Interviewer: How does an antibody grip a patch of strands and loops where acidic and basic side chains sit among aromatic and aliphatic ones? That is the problem posed by this YodC family protein from Aeromonas.

The target sequence is: MTYSIGDVVYLNSGGPYMTVTYVDALDNELRCKWFFNDQENQGIYPSAAVSLRPEPKNEPANEAGSVKLWD

The starting Fv is: VH: QVQLPESGPRLVKPSETLSLTCSVSGESINTIGRSWTWIRQHPGKGLEWIGNINSWLNTNYSPSLKTRLTISIDTSKNQFYLRLNSATAADTAVYYCARRATGYDEDDDLPGVMDVWGQGTTVTVSS VL: DIVMTQSPLSLPVTPGEPASISCRSSQSLLRPNVPTNLDWYLQKPGQSPQLLIYLVSNRFSGVPDRFSGSGSGTYFTLKISRVEAEDVGVYYCMQSQTNTMTFGQGTKVEIK

This is the structural model for those sequences.
């Protein structure tokens, strides 16, 4: 599995979604970062230990969506 | 400070196994974001990568050597090893161990770089 | 396997003058959304190699600003703006963009 910086992944055993911030092809490792309780966390994991976050569903009103106007 | 002295026999007979030890001091060999590397340099020639092993015990070997090559770690001794079977005169070289550091610095995203090298040890394969 | 070819292999220089070393890879080191792992090492006489430049253009800690790296794809350059006597030695480019690590042949820089 080939990953890129910016991919959103999770450990195959479960846990939070993480953002890939570095890719090491030689050692097949990824640096990942995520926030929990306003704390930045990071880890280095084998590429084989993670999977891509499933893609979010497309919403029917996908332009500047009316559902998100109160954000 | 991290240091990586190499050790092992300086003379190896043809067909025997070339075996070297790299002793890691100044940090645990289990440190995440490290890859422990062997590199050699033939007399009067440039650098040649041999292989590496990381804290997950994943190995990566030079294609030209991999059929004869084993790299391993002993965490209790804080050492990693090079074993090259069926040695020939073509294996005569200076052998270096190096630390390849990848992004576990609290301050920054570290790239995969070989930032610490041993002093090198000369191994001669001769009858 | 990616072959790295350096030019020139021997580079006599006069102190205070610029020097330039090129490194060419047998295939592109560009990968979408992945930095290019192209590094430069210096081996001074009688010493172990030391890192100078990583990721094409970043100077490692303690490396003087007279050293600079550039390039993309298959062609990379190390420049020394004003060579000093302490800069003598053999310079190697090295790629670790794939699951192999390969060095160039080396460029010997010496004072003439």
């Amino acid at each position: 599995m080939t990953y890129s910086i910016g991919d959103v992944v999770y450990l195959n055993s479960g846990g939070p979604y993480m953002t890939v911030t570095y890719v090491d092809a030689l050692d097949n490792e990824l640096r990942c970062k995520w926030f929990f309780n306003d704390q930045e966390n990071q880890g280095i994991y084998p590429s084989a230990a993670v999977s891509l976050r499933p893609e979010p569903k497309n919403e029917p009103a996908n332009e500047a969506g009316s559902v998100k106007l109160w954000d | 400070q991290v240091q990586l002295p190499e050790s092992g026999p300086r003379l190896v007979k043809p067909s025997e196994t070339l075996s070297l030890t790299c002793s890691v001091s100044g940090e645990s060999i289990n440190t995440i974001g490290r890859s422990w590397t062997w590199i050699r340099q033939h007399p009067g020639k440039g650098l040649e990568w041999i292989g590496n092993i990381n804290s997950w015990l994943n190995t990566n070997y030079s294609p030209s050597l991999k059929t004869r090559l084993t790299i391993s770690i002993d965490t209790s001794k804080n050492q990693f090893y090079l074993r090259l079977n069926s040695a020939t005169a073509a294996d005569t070289a200076v052998y270096y161990c190096a630390r390849r550091a990848t992004g576990y610095d609290e301050d920054d995203d570290l790239p995969g770089v070989m930032d610490v090298w041993g002093q090198g040890t000369t191994v001669t394969v001769s009858s | 396997d990616i072959v790295m070819t350096q030019s020139p292999l021997s580079l006599p220089v006069t102190p205070g003058e610029p020097a330039s070393i090129s490194c060419r890879s047998s295939q592109s080191l560009l990968r979408p959304n992945v930095p290019t792992n192209l590094d430069w090492y210096l081996q001074k006489p009688g010493q172990s190699p030391q890192l100078l430049i990583y990721l094409v253009s970043n100077r490692f800690s303690g490396v003087p600003d007279r050293f600079s790296g550039s390039g993309s794809g298959t062609y990379f350059t190390l420049k020394i703006s004003r060579v000093e006597a302490e800069d003598v030695g053999v310079y190697y480019c090295m790629q670790s963009q794939t699951n192999t690590m390969t060095f160039g042949q080396g460029t010997k820089v010496e004072i003439k």

Designer: It has to pair the charges while covering the greasy surfaces between them. Every structure and outcome here is a computer prediction, with nothing measured in a laboratory. H: and L: mark the heavy and light chains, each numbered sequentially, and target residues have no prefix. Each design is compared with the parent sequence, the best so far.

Interviewer: What does H:E106Q do in CDR-H3?

Designer: It comes out about level in the prediction, so the parent stays. Neither glutamate nor glutamine keeps steady contact with the target, which suggests this charge matters little.

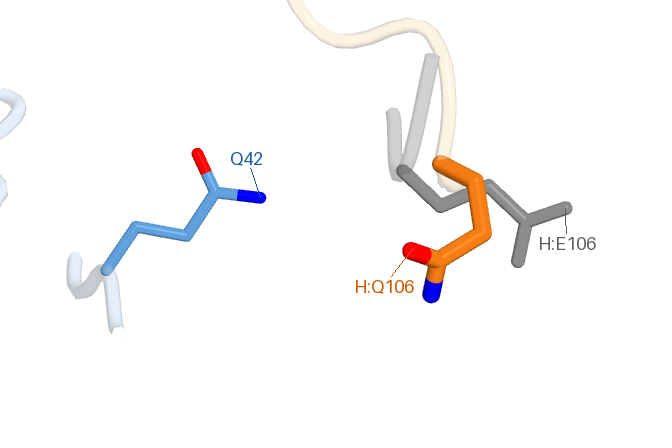
H:E106Q near Q42, with the old side chain gray, the new one orange and target residues blue. These views use one predicted model apiece and draw its polar contacts as dashes; only those that persist from model to model count as bonds in the text.

Interviewer: And H:T102F/L:N37Q/L:L55D, in CDR-H3, CDR-L1 and CDR-L2?

Designer: That design comes out ahead and becomes the parent sequence. Where threonine only grazed the target, H:F102 lies against Y22, D24, E29, L30, R31 and I44. L:Q37 trades asparagine's hydrogen bond with Y22 for bonds to D24 and the A25 backbone. L:D55 bonds to Y22, where leucine had no lasting contact. The mutations arrive together, so this comparison cannot divide the credit.

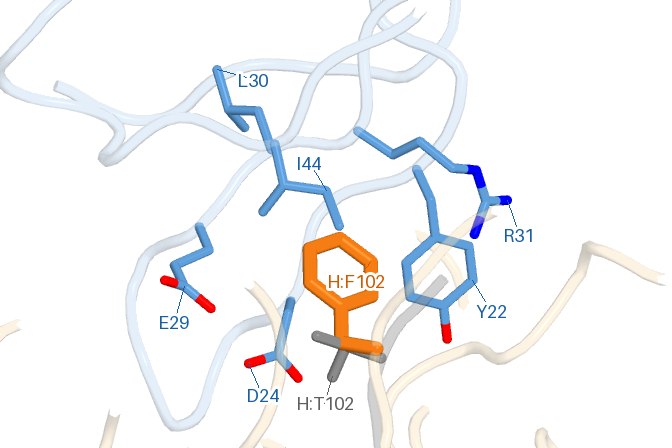
H:T102F with Y22, D24, E29, L30, R31 and I44.

Interviewer: What about H:W56L in CDR-H2?

Designer: The prediction is roughly a tie, and the parent stands. Tryptophan hydrogen-bonds to E29 and rests on P46, while leucine only brushes P46. Those contacts appear dispensable.

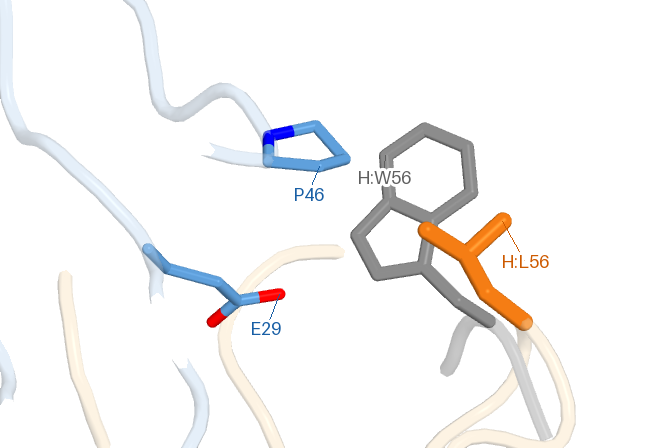
H:W56L beside E29 and P46.

Interviewer: How does H:R100Y fare in CDR-H3?

Designer: It falls far behind, with no reliable placement on the target. Arginine forms salt bridges with D24 and D27 and leans on L26. A neutral tyrosine cannot balance those carboxylates, which probably explains the loss.

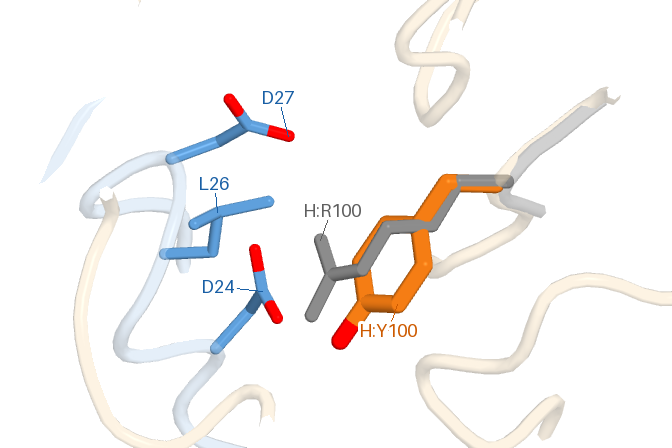
H:R100Y overlaid on the parent's pose, with D24, L26 and D27.

Interviewer: What happens with H:F102Y/L:T98R, in CDR-H3 and CDR-L3?

Designer: The pair comes out behind. Tyrosine hydrogen-bonds to E29 and packs against D24, D27 and E29, giving up phenylalanine's packing on Y22, L30, R31 and I44. L:R98 makes a backbone hydrogen bond with L26, which threonine only skimmed, while L:M101 loses L26. The hydroxyl may draw the ring toward the acids, but either mutation could be responsible.

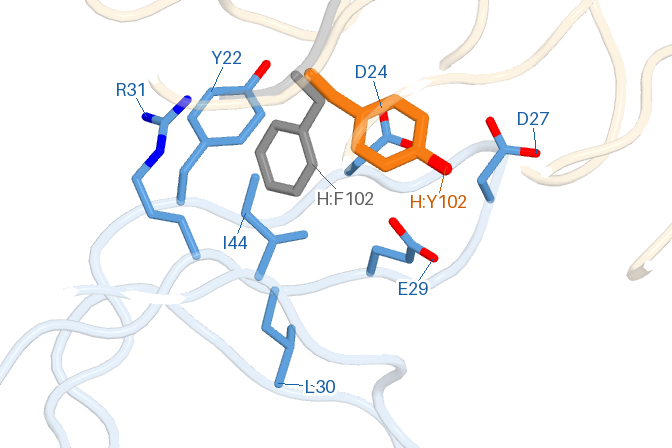
H:F102Y among Y22, D24, D27, E29, L30, R31 and I44.

Interviewer: And H:P111I/L:N99Y, in those same loops?

Designer: The prediction puts it far behind and offers no trustworthy pose. In the parent, H:P111 hydrogen-bonds to Y22 through its backbone, and L:N99 just reaches L26. Losing proline might loosen the loop, or tyrosine might crowd the interface; the effects cannot be separated.

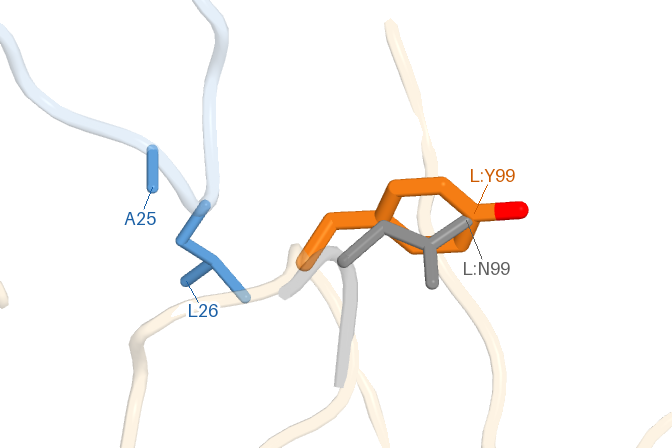
L:N99Y overlaid on the parent's pose, near A25 and L26.

Interviewer: What does L:P35M do in CDR-L1?

Designer: It comes out ahead and is carried forward. Proline packs against I5 and Y22, methionine against Y22 alone, and H:Y104 loses its packing on R31. A flexible side chain may fit the aromatic ring better, but the contacts do not explain the gain.

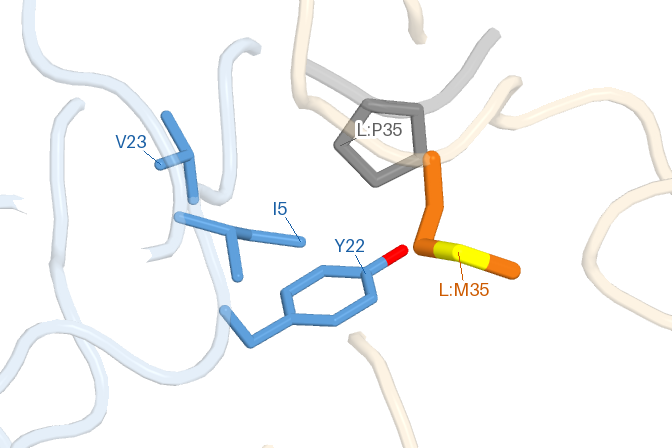
L:P35M with I5, Y22 and V23.

Interviewer: How about H:N54Y in CDR-H2?

Designer: This one lands far behind, and its position on the target is uncertain. Asparagine sits at the fringe of D27 and E29, making only light contact. There may simply be no room for a ring.

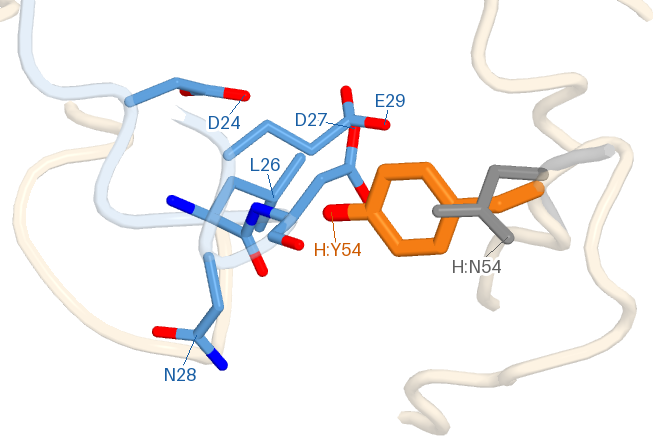
H:N54Y overlaid on the parent's pose, with D24, L26, D27, N28 and E29.

Interviewer: And H:G33L in CDR-H1?

Designer: It comes out far behind. Leucine packs on I44, whereas glycine scarcely meets E29 or I44. However, H:I32 loses I44, and H:F102 loses Y22 and L30. The added bulk seems to displace more useful packing.

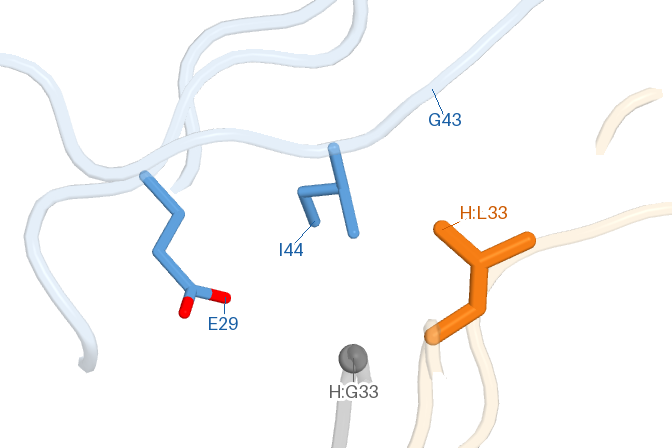
H:G33L near E29, G43 and I44.

Interviewer: What if H:F102T restores the original threonine?

Designer: The design drops far behind in the prediction. The ring's broad contact shrinks to glancing touches on D24, E29, R31 and I44, and a regained bond from H:N54 to E29 does not compensate. This reversion isolates phenylalanine's contribution, which probably comes from covering so much strand surface.

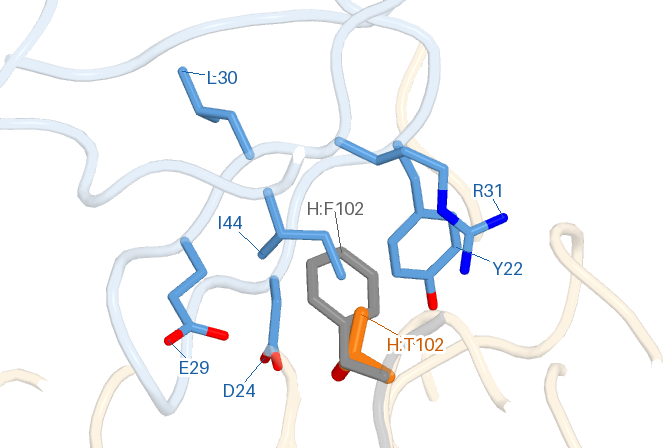
H:F102T with Y22, D24, E29, L30, R31 and I44.

Interviewer: What comes of L:Q37E in CDR-L1?

Designer: It comes out behind. The bond to the A25 backbone survives, but glutamine's hydrogen bond to D24 gives way to a negative charge beside that aspartate. With the shape so similar, repulsion is the likely cause.

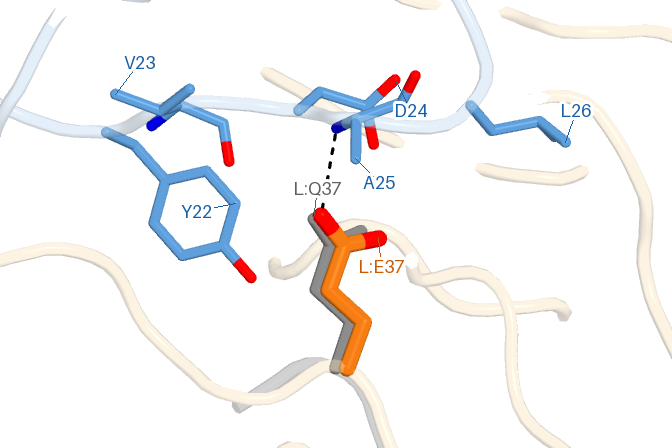
L:Q37E with Y22, V23, D24, A25 and L26.

Interviewer: And H:G103D in CDR-H3?

Designer: The prediction is essentially unchanged, so glycine stays. Glycine lightly touches R31 and I44. Aspartate bonds to R31 through its own backbone, but no salt bridge appears, so its charge seems to go unused.

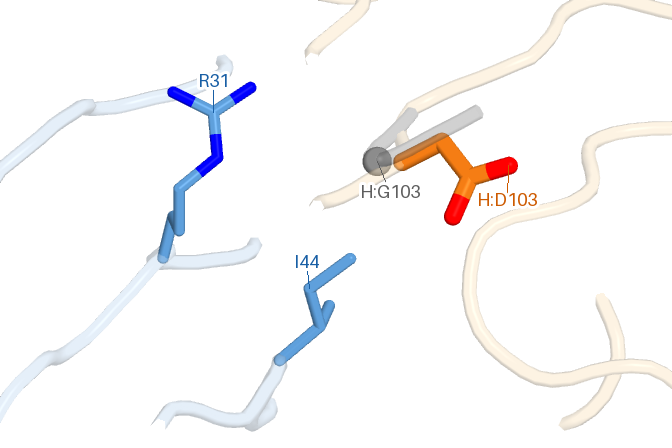
H:G103D beside R31 and I44.

Interviewer: How does H:D115K/L:D55L fare, in CDR-H3 and CDR-L2?

Designer: Together they come out behind. Neither residue at H:115 engages the target steadily, while leucine at L:55 gives up aspartate's hydrogen bond and packing with Y22. L:Q37 and the H:G112 backbone bond to Y22 instead. Losing the aspartate at L:55 is a plausible cause, though the charge reversal at H:115 could act indirectly.

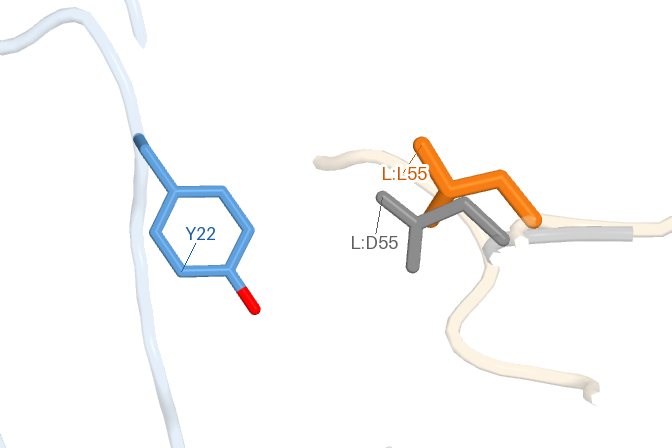
L:D55L beside Y22.

Interviewer: What about H:G112P in CDR-H3?

Designer: It moves ahead in the prediction and becomes the parent sequence. Glycine has no stable contact, whereas proline nestles against Y22 and D24. Its ring also restricts the backbone, which may hold the loop in a suitable shape.

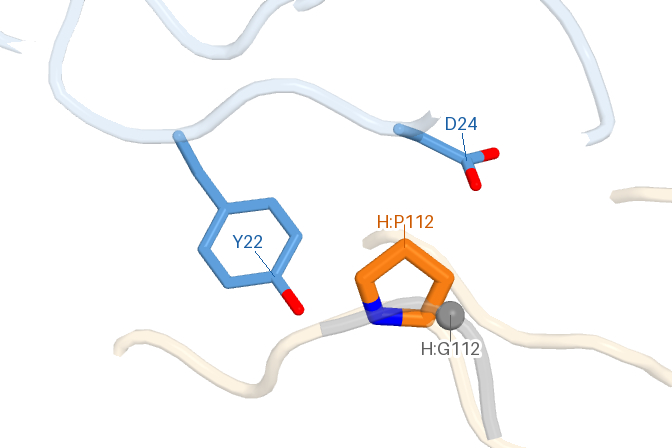
H:G112P with Y22 and D24.

Interviewer: And H:F102T/H:Y104F/L:Q37N, across CDR-H3 and CDR-L1?

Designer: That combination comes out far behind. H:T102 hydrogen-bonds to R31 but lacks the ring's packing. H:F104 leaves tyrosine's place on Q42, G43 and I44. L:N37 bonds to Y22 but loses glutamine's bonds to D24 and A25. Since H:F102T is so costly alone, the other mutations cannot be judged here.

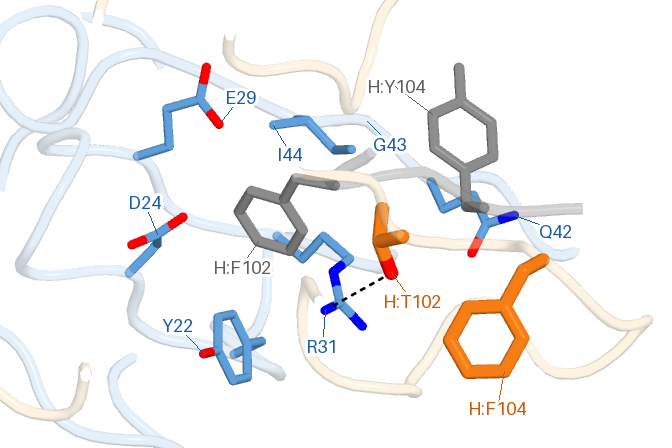
H:F102T and H:Y104F with Y22, D24, E29, R31, Q42, G43 and I44.

Interviewer: What does H:Y104T/L:S96I do, in CDR-H3 and CDR-L3?

Designer: It comes out ahead, and both mutations join the parent sequence. Threonine abandons tyrosine's packing on Q42, G43 and I44, while the H:D108 backbone gains bonds to R31 and Q42. Isoleucine extends serine's contact with L26 to A25, a sensible match for those nonpolar side chains. Either mutation, or both, could supply the gain.

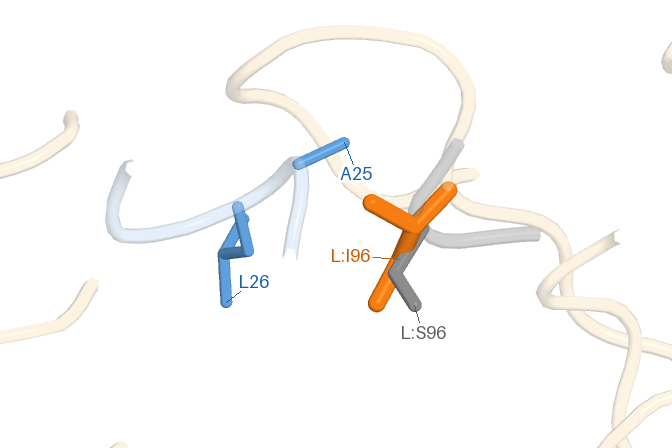
L:S96I with A25 and L26.

Interviewer: How about H:P112Q in CDR-H3?

Designer: The prediction places it behind. Glutamine keeps proline's contact with D24 but loses Y22, and H:F102 slips off E29 and L30. New bonds from L:N99 to A25, L26 and N28 do not make up for it. Proline outdoes both glycine and glutamine, consistent with a role for its compact, rigid ring.

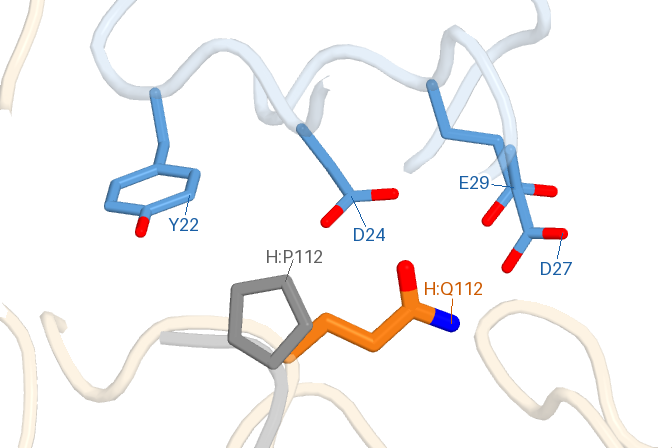
H:P112Q with Y22, D24, D27 and E29.

Interviewer: And H:N54A/L:D55L/L:I96F, in CDR-H2, CDR-L2 and CDR-L3?

Designer: It comes out far behind. H:A54 packs against D27 but cannot keep asparagine's hydrogen bond to E29. L:L55 loses the bond to Y22 and hardly meets it. L:F96 leaves isoleucine's spot on A25 and L26, merely skimming Y22 and D24. Each removes a contact, so none can take the blame alone.

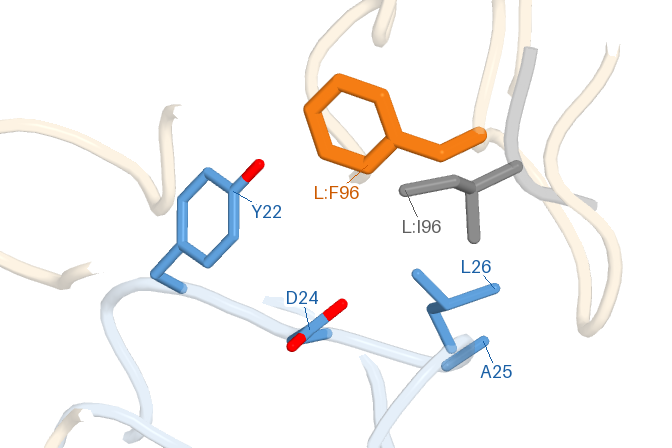
L:I96F with Y22, D24, A25 and L26.

Interviewer: Which design is best overall?

Designer: The one carrying H:T102F/H:Y104T/H:G112P/L:P35M/L:N37Q/L:L55D/L:S96I. It comes out far ahead of the start, with a confidently predicted interface, though whether it really binds is unknown.

Its sequence is: VH: QVQLPESGPRLVKPSETLSLTCSVSGESINTIGRSWTWIRQHPGKGLEWIGNINSWLNTNYSPSLKTRLTISIDTSKNQFYLRLNSATAADTAVYYCARRAFGTDEDDDLPPVMDVWGQGTTVTVSS VL: DIVMTQSPLSLPVTPGEPASISCRSSQSLLRPNVMTQLDWYLQKPGQSPQLLIYDVSNRFSGVPDRFSGSGSGTYFTLKISRVEAEDVGVYYCMQIQTNTMTFGQGTKVEIK

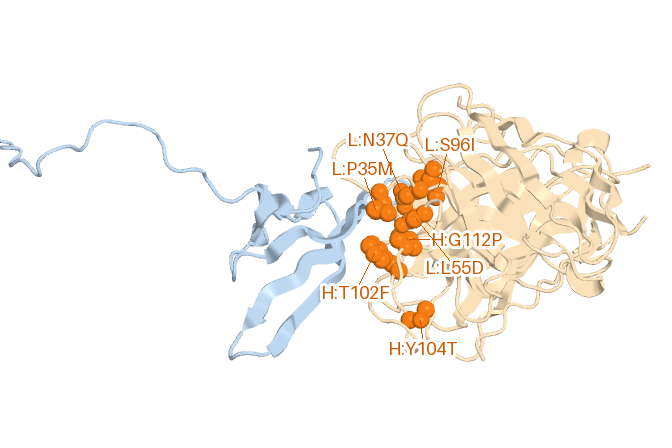
The final complex, with the target pale blue, the binder pale orange and side chains differing from the start as orange spheres.

Interviewer: So what does this target want from a binder?

Designer: The predictions favor arginine at H:100 against D24 and D27, and phenylalanine at H:102 across Y22, E29, L30, R31 and I44. Small polar residues at H:35, H:52, H:54 and H:60 bond to D27 or E29, while the backbone of H:108 to H:110 holds R31 and H:D109 pairs with K33.

Around Y22, they favor prolines at H:111 and H:112, methionine at L:35 and, less certainly, aspartate at L:55. A neutral amide at L:37 suits D24, and isoleucine at L:96 appears to suit A25 and L26.

They disfavor bulk at H:33 or H:54, an acid at L:37, and removing the charge at H:100 or the ring at H:102. An added contact is no sure gain, especially when it disturbs that central packing.